Nanobody variants against a Bacillales DNA primase C-terminal domain

The target was a DNA primase/nucleoside triphosphatase C-terminal domain-containing protein from Bacillales, possibly just one domain of it.

Target sequence: MIEKFIEENIESDVKSFETIDDLYKRYLCFCEVNGLEALTKRMLNNRLSKLNVGVRHKRMRNYSLEYDRQGVKLLPCKY

Starting nanobody (VHH, 113 residues): QVQLQESGGGLVQPGGSLRLSCAASGTDDFFGLTGWYRQAPGKERELVASILSKDFLIYAESVEGRFTISRDNVKNTLYLQMNSLKPEDTAMYYCRDLENQSWGQGTQVTVSS

Predicted starting complex, target first:
């Protein structure tokens, strides 16, 4: 389930990063199309860490913290 | 805090039509992933229709061709046009904001002779 989401939507790319918000939005689309109950954003991020899909990272942007995962890239959106 | 309010439900005869509305409040932007779900007595809640993007809509097989989901981004309102209603469409209908994981209180649709 989560492994299929990763396989179909994410590739490793050491020079890239994706925000957790963008990853979660893609994940929600995947779940809706496949009739799956979605994990929360926090739970998804935890599962990606357990599966070694990128590395958690946070940064200050425009006076707010922004959370992402380093070393991953979203494949082109088919939704 | 996002609040969703459904309206437009009621009692209708088979073959009739209804239009459901879902008004969002507590947000400046209701342009995320949205959809309609329903739950009949004794059944699990099921997807009816969702908008994933302007170019990607999902309908349950049982309603395809009869129901139309749409959204008015100026009014911050989600709609479900339901035509050719059947008794098996009887359920509580809920709108949902998928990104905020918010649900409305529901509106009852009853299709009966």
């Amino acid at each position: 389930m989560i492994e299929k989401f990763i396989e179909e939507n994410i590739e490793s790319d050491v020079k890239s990063f994706e925000t957790i918000d963008d990853l979660y939005k893609r994940y929600l689309c995947f779940c809706e199309v496949n009739g799956l109950e979605a994990l929360t954003k926090r739970m998804l991020n935890n599962r990606l860490s357990k599966l070694n899909v990128g590395v958690r990272h946070k940064r200050m942007r425009n006076y707010s913290l922004e959370y992402d995962r380093q070393g991953v890239k979203l494949l082109p959106c088919k939704y | 805090q996002v609040q969703l309010q459904e309206s437009g439900g009621g009692l209708v005869q088979p073959g009739g039509s209804l239009r459901l509305s879902c008004a969002a409040s507590g947000t400046d932007d209701f342009f995320g992933l949205t959809g309609w779900y329903r739950q009949a007595p004794g059944k699990e809640r099921e997807l009816v229709a969702s908008i994933l993007s302007k170019d990607f809509l999902i309908y349950a097989e049982s309603v395809e061709g009869r129901f139309t989901i749409s959204r008015d981004n100026v009014k911050n309102t989600l709609y479900l046009q339901m035509n050719s209603l059947k008794p098996e469409d009887t359920a509580m209908y809920y709108c949902r904001d998928l990104e905020n994981q918010s649900w409305g209180q529901g509106t009852q649709v009853t299709v009966s002779s």

The target site comprised helical residues Y24, K25, L28, C29, E32 and V33, and loop residues A38, L39, T40, K78 and Y79. Numbering runs sequentially along each chain and follows no antibody scheme. All structures and binding effects here came from computation, not experiment.

Every change was in the nanobody. Each variant was built on and compared with the current lead, initially the starting design.

Variant 1. L33F with E99K was predicted to bind far worse. In CDR1, L33 had rested against target K25, L28 and C29, while E99 in CDR3 formed a salt bridge with K25. The variant had no reliable binding pose. A bulkier ring may have crowded the helix, and the new lysine may have repelled K25.

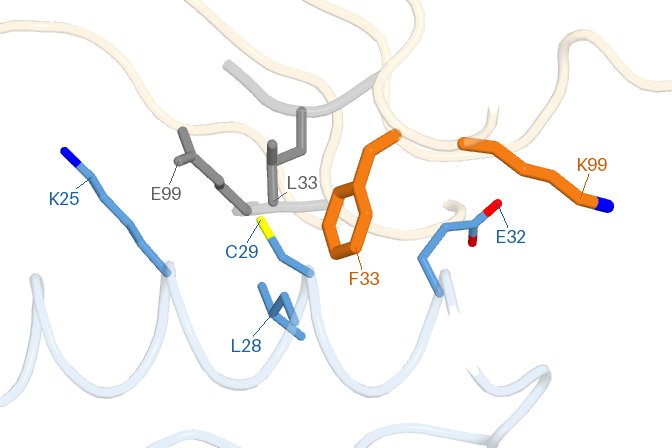
L33F and E99K near target K25, L28, C29 and E32, with old side chains gray, new ones orange and target residues blue. The close-ups each come from a single predicted structure, whose polar contacts are dashed; the description keeps to bonds found in a majority of the models.

Variant 2. Combining L98F and E99A sharply decreased predicted affinity. CDR3 residue L98 had lain against target E32, and E99 had paired with K25. No dependable complex emerged. Phenylalanine may have fitted poorly, while alanine offered neither charge nor much reach toward the lysine.

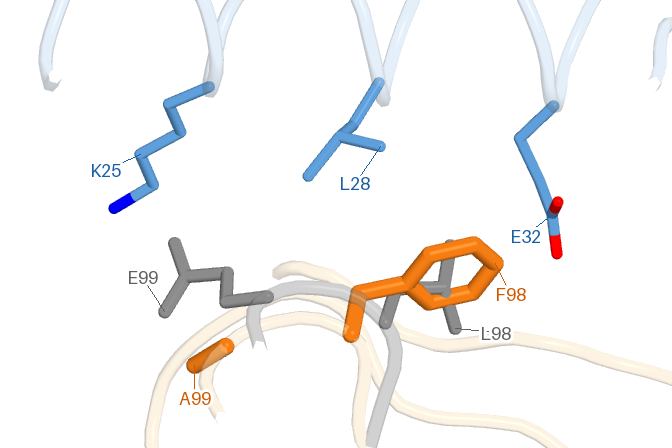
L98F and E99A overlaid on the earlier design's pose, with target K25, L28 and E32.

Variant 3. With S50D and L52F, both in CDR2, the nanobody was predicted to bind much worse. S50 had hydrogen-bonded to target E32, and L52 had contacted C29 and E32. The variant's placement was uncertain. Aspartate likely set one negative charge against another, and the larger ring may have added crowding.

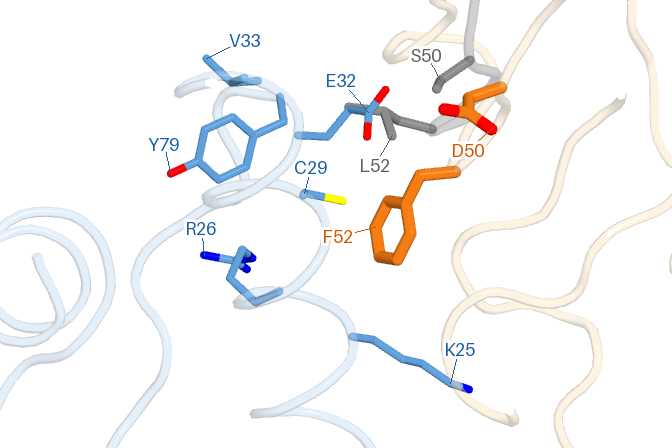
S50D and L52F near target C29, E32, V33 and Y79.

Variant 4. Predicted affinity fell steeply with L52D and S53R. Nonpolar L52 had covered target C29 and E32, and neighboring S53 had hydrogen-bonded to the Y79 backbone. No trustworthy pose remained. Plausibly, aspartate repelled the target glutamate and arginine was too long for serine's close approach.

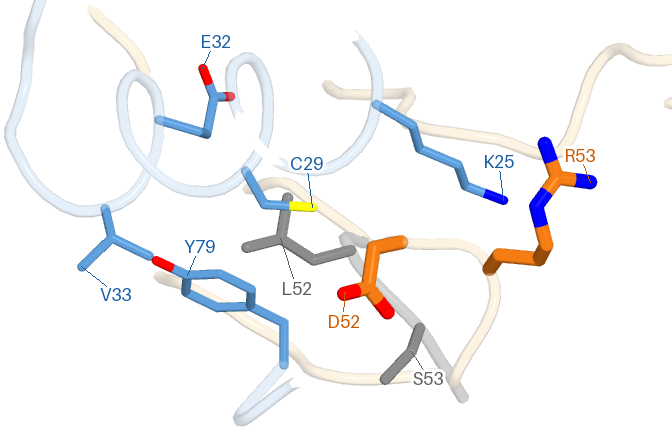
L52D and S53R laid onto the earlier design's pose, with target C29, E32 and Y79.

Variant 5. The pair F56W and Q101V was predicted to bind far worse. F56 in CDR2 had nestled against target V33, K78 and Y79, and Q101 in CDR3 had hydrogen-bonded to Y24. The variant could not be positioned reliably. Tryptophan may have been too large, and valine's side chain cannot form hydrogen bonds.

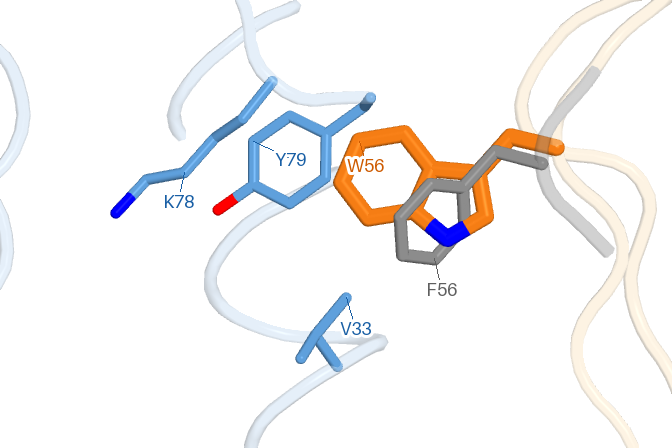
F56W overlaid on the earlier design's pose, with target V33, K78 and Y79.

Variant 6. L33R plus L98T caused a large decrease in predicted affinity. L33 had met target K25, L28 and C29, and L98 had met E32. Replacing these leucines with polar residues left no convincing binding mode. The loss of nonpolar surface, or arginine's positive charge near K25, could have been responsible.

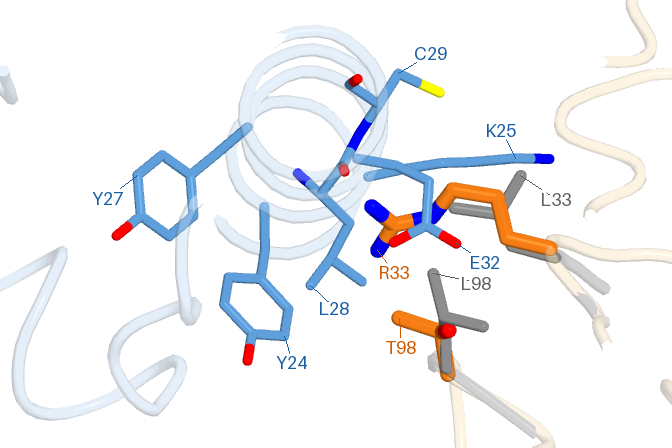
L33R and L98T laid onto the earlier design's pose, with target K25, L28, C29 and E32.

Variant 7. S53T with I58L left predicted affinity essentially unchanged. Threonine kept serine's hydrogen bond to the target Y79 backbone and also leaned against that residue. In CDR2, I58 had touched target E32 and V33, whereas L58 reached only E32. Both changes preserved side-chain character, which probably made them tolerable. The starting design remained the current lead.

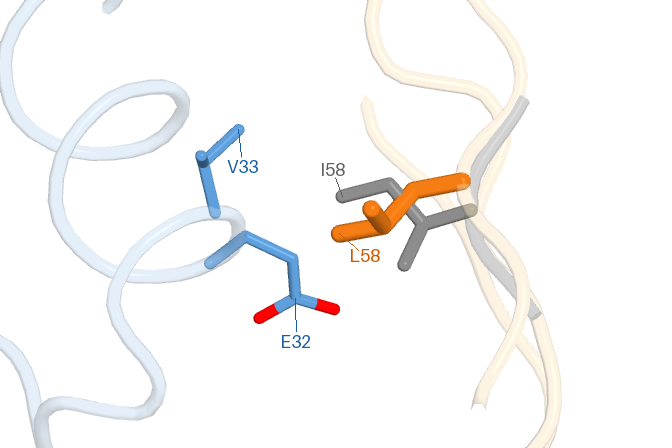
I58L beside target E32 and V33.

Variant 8. I58L combined with E99I was predicted to bind better. This time L58 contacted target E32 and V33, as isoleucine had. I99 gave up the salt bridge but still lay against K25, presumably along its hydrocarbon stem. The neutral result of variant 7 pointed toward E99I as the source of the gain, without isolating it. Both changes entered the current lead.

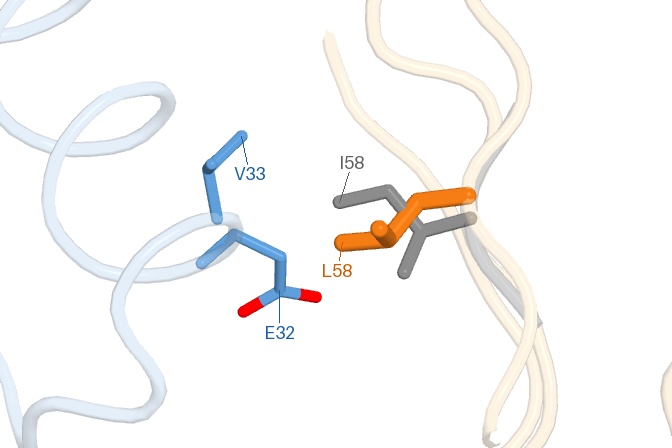
I58L next to target E32 and V33.

Variant 9. Predicted affinity decreased with the CDR1 changes G32Q and L33P. Nanobody G32 had made no lasting contact, and glutamine only grazed target K25. P33 kept leucine's contacts with L28 and C29, while I99 gained contact with target L28 and Q101 regained its hydrogen bond to Y24. These contacts did not explain the decline, though proline may have strained the loop.

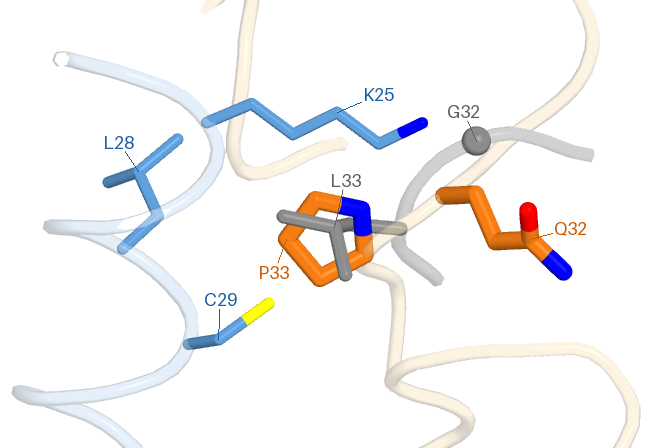
G32Q and L33P near target K25, L28 and C29.

Variant 10. A nanobody carrying L52F and S53V was predicted to bind much worse. In the current lead, L52 sat against target C29, E32 and Y79, and S53 bonded to the Y79 backbone. No reliable pose was found. Valine resembles the threonine tolerated in variant 7 but lacks its hydroxyl, suggesting that this group mattered, although L52F could also account for the loss.

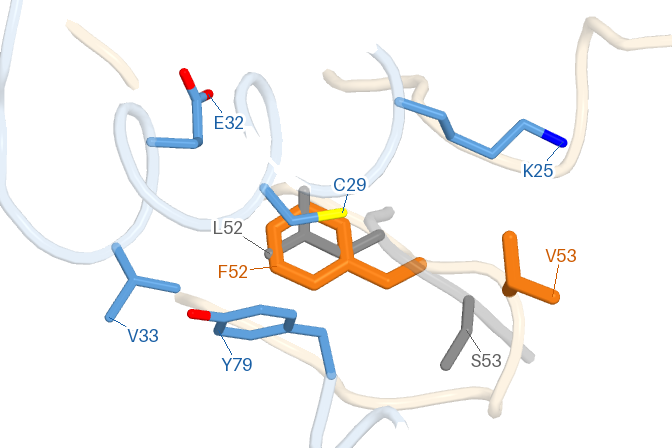
L52F and S53V near target C29, E32, V33 and Y79.

Variant 11. S53G and Q101M together lowered predicted affinity. Glycine lost serine's hydrogen bond to the target Y79 backbone and made no persistent contact. Q101 had only brushed target Y24 and L28, and methionine brushed Y24 alone. L52 also lost contact with Y79, and F56 with V33, suggesting that the serine had helped seat CDR2.

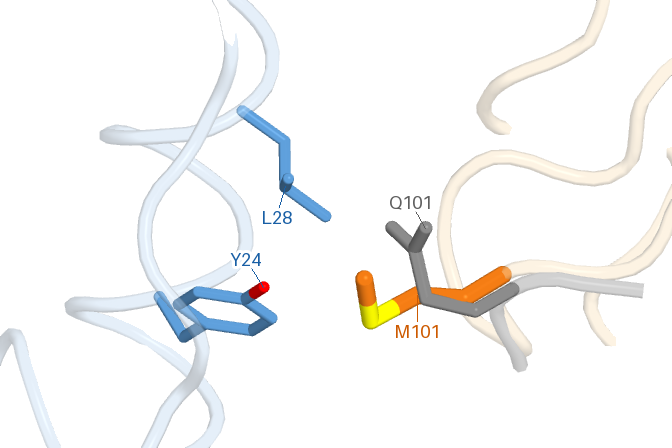
Q101M beside target Y24 and L28.

Variant 12. L33E paired with L52Y was predicted to bind far worse. L33 had covered target L28 and C29, and L52 had covered C29, E32 and Y79. The variant had no well-defined placement. A charge on the nonpolar patch and a bulky ring near the target glutamate were both plausible causes.

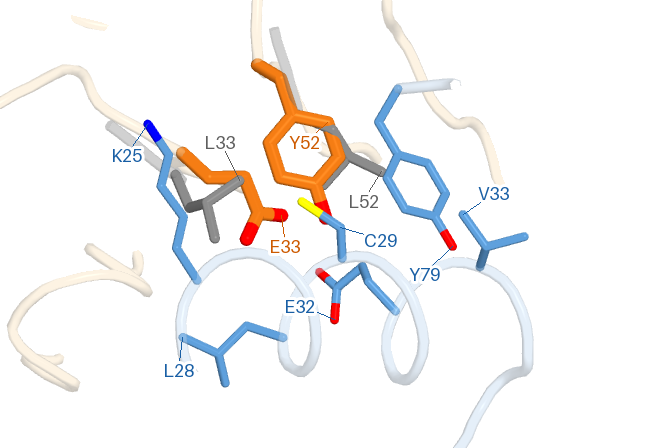
L33E and L52Y overlaid on the earlier design's pose, with target L28, C29, E32 and Y79.

Variant 13. The conservative changes L33I and L58M decreased predicted affinity. I33 still met target L28 and C29, and M58 still met E32 and V33, but the unchanged L52 lost contact with C29. Side-chain shape therefore seemed to matter even when nonpolar character was kept, though either change could have caused the shift.

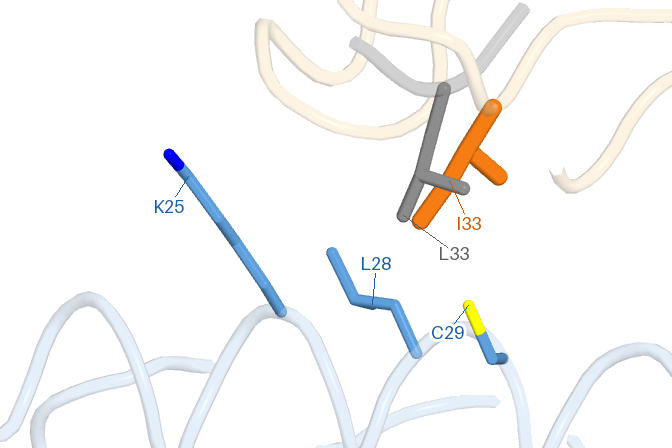
L33I near target K25, L28 and C29.

Variant 14. Introducing L33W and S53I brought a steep drop in predicted affinity. L33 had fitted against target L28 and C29, and S53 had bonded to the Y79 backbone. No credible complex was obtained. Tryptophan may have overfilled leucine's space, while isoleucine removed the hydroxyl and added bulk.

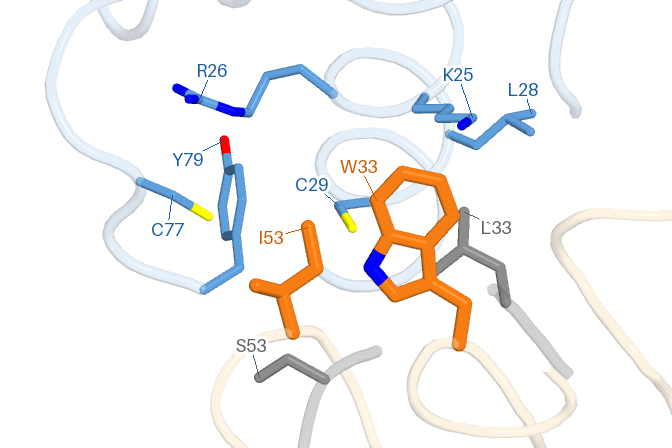
L33W and S53I near target L28, C29 and Y79.

Variant 15. With F30G and G32S in CDR1, the nanobody was predicted to bind better. Position 30 made no sustained target contact before or after, and S32 added only a glancing contact with target K25. The contacts explained little, so a change in loop shape or flexibility was one possibility. Both changes were carried into the current lead.

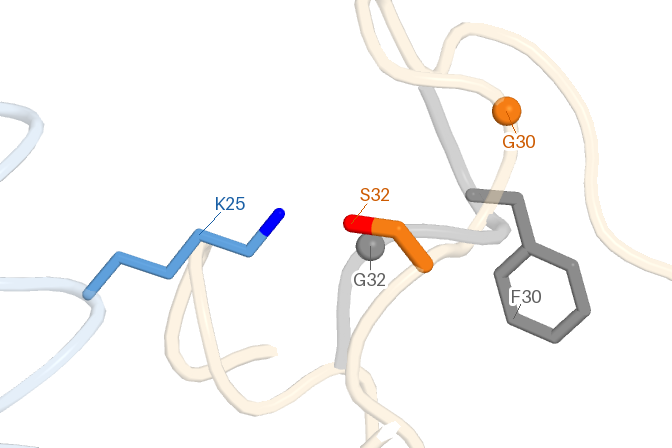
F30G and G32S with target K25.

Variant 16. Predicted affinity decreased greatly with F56L and L98I. F56 had lain against target V33 and Y79, and L98 against E32. The binding mode became uncertain even though both replacements were nonpolar. Leucine may have been a poor substitute for a flat ring, or isoleucine's branching near the backbone may have misfitted at 98.

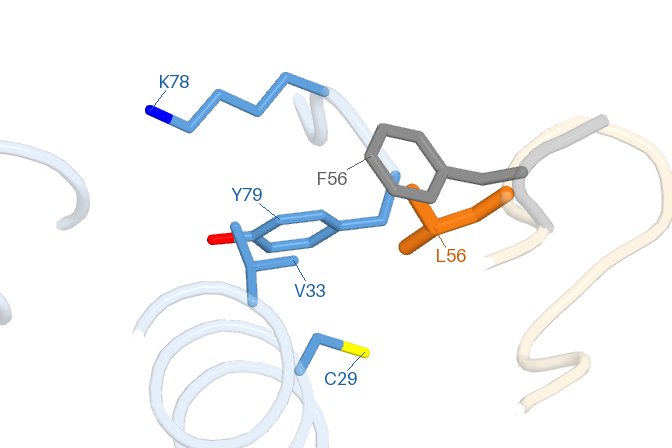
F56L laid onto the earlier design's pose, with target V33, K78 and Y79.

Variant 17. S32E together with F56Y increased predicted affinity. Where serine had only skimmed target K25, the nanobody's new E32 formed a salt bridge with it, and I99 regained contact with the same lysine. Y56 kept phenylalanine's contacts with target V33 and Y79. The charge pair was the likelier contributor, but neither change was tested alone. This variant became the current lead.

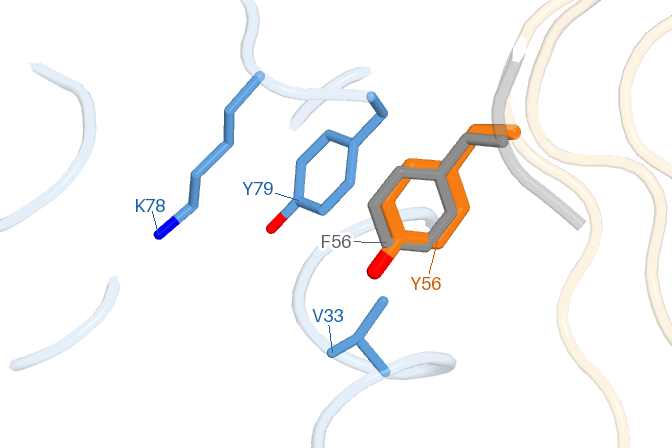
F56Y beside target V33, K78 and Y79.

Variant 18. S50Y and L58F gave a nanobody predicted to bind far worse. S50 had hydrogen-bonded to target E32, and L58 had rested on that glutamate and V33. No dependable pose was left. Tyrosine has a hydroxyl but holds it much farther from the backbone, and the added rings probably crowded this part of the helix.

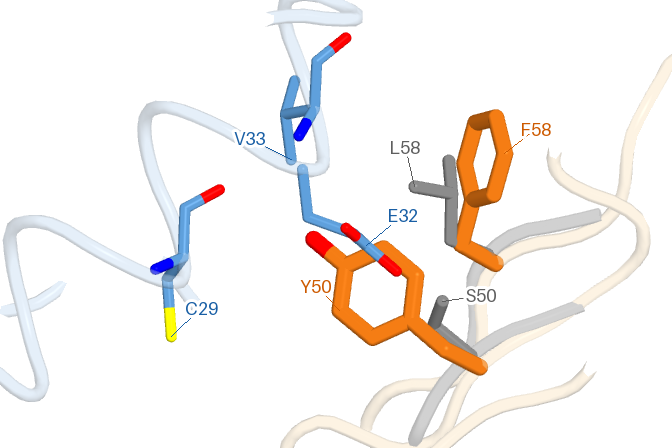
S50Y and L58F overlaid on the earlier design's pose, with target C29, E32 and V33.

Variant 19. Y56N with L58F markedly decreased predicted affinity. N56 stayed against target Y79 and hydrogen-bonded to its backbone, but lost tyrosine's contact with V33, while S53 lost its own bond to Y79. F58 touched V33 but no longer target E32, which framework L47 now contacted. The new interactions apparently did not compensate for the disturbed CDR2 fit.

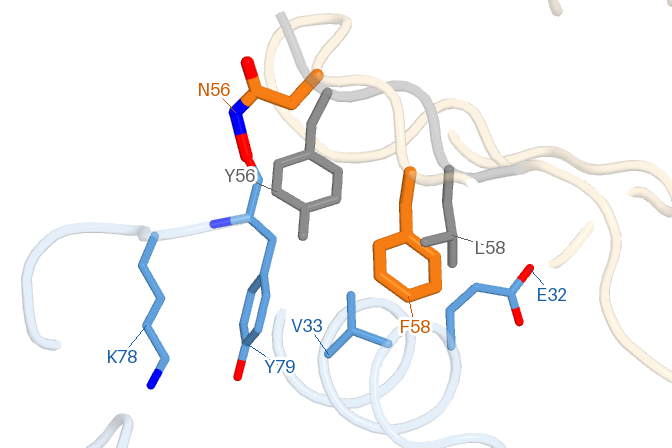
Y56N and L58F near target E32, V33, K78 and Y79.

The best design overall was variant 17, which differed from the start by F30G, G32E, F56Y, I58L and E99I. It was predicted to bind far better than the starting nanobody, although its modelled interface was only moderately certain.

Final sequence: QVQLQESGGGLVQPGGSLRLSCAASGTDDGFELTGWYRQAPGKERELVASILSKDYLLYAESVEGRFTISRDNVKNTLYLQMNSLKPEDTAMYYCRDLINQSWGQGTQVTVSS

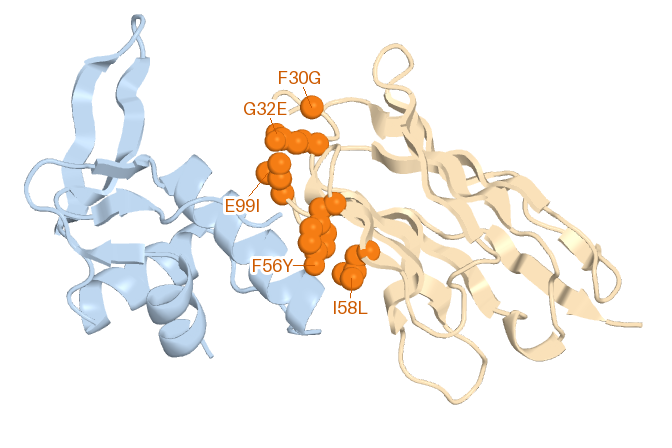
The whole final complex, with the target pale blue, the nanobody pale orange and side chains that differ from the start as orange spheres.

Because changes came in pairs, preferences at individual positions remained inferences. Around target E32, the predictions favored hydrogen bonds from nanobody S50 and the unchanged framework Y37, with leucines at 52, 58 and 98 alongside. For the target's L28 and C29 patch, they favored leucine at 33. Target K25 was best served by a salt bridge from glutamate at 32 and nonpolar contact from isoleucine at 99.

Toward target Y79, the predictions favored a small hydroxyl side chain at 53, serine or threonine, to bond with the backbone. Tyrosine or phenylalanine at 56 spanned target V33 and Y79, and glutamine at 101 could hydrogen-bond to Y24.

The changes to avoid, on these predictions, were aromatic or charged residues at 33, 50 and 52, phenylalanine at 58, any tested replacement of L98, loss of the hydroxyl at 53, and a much larger or non-aromatic side chain at 56.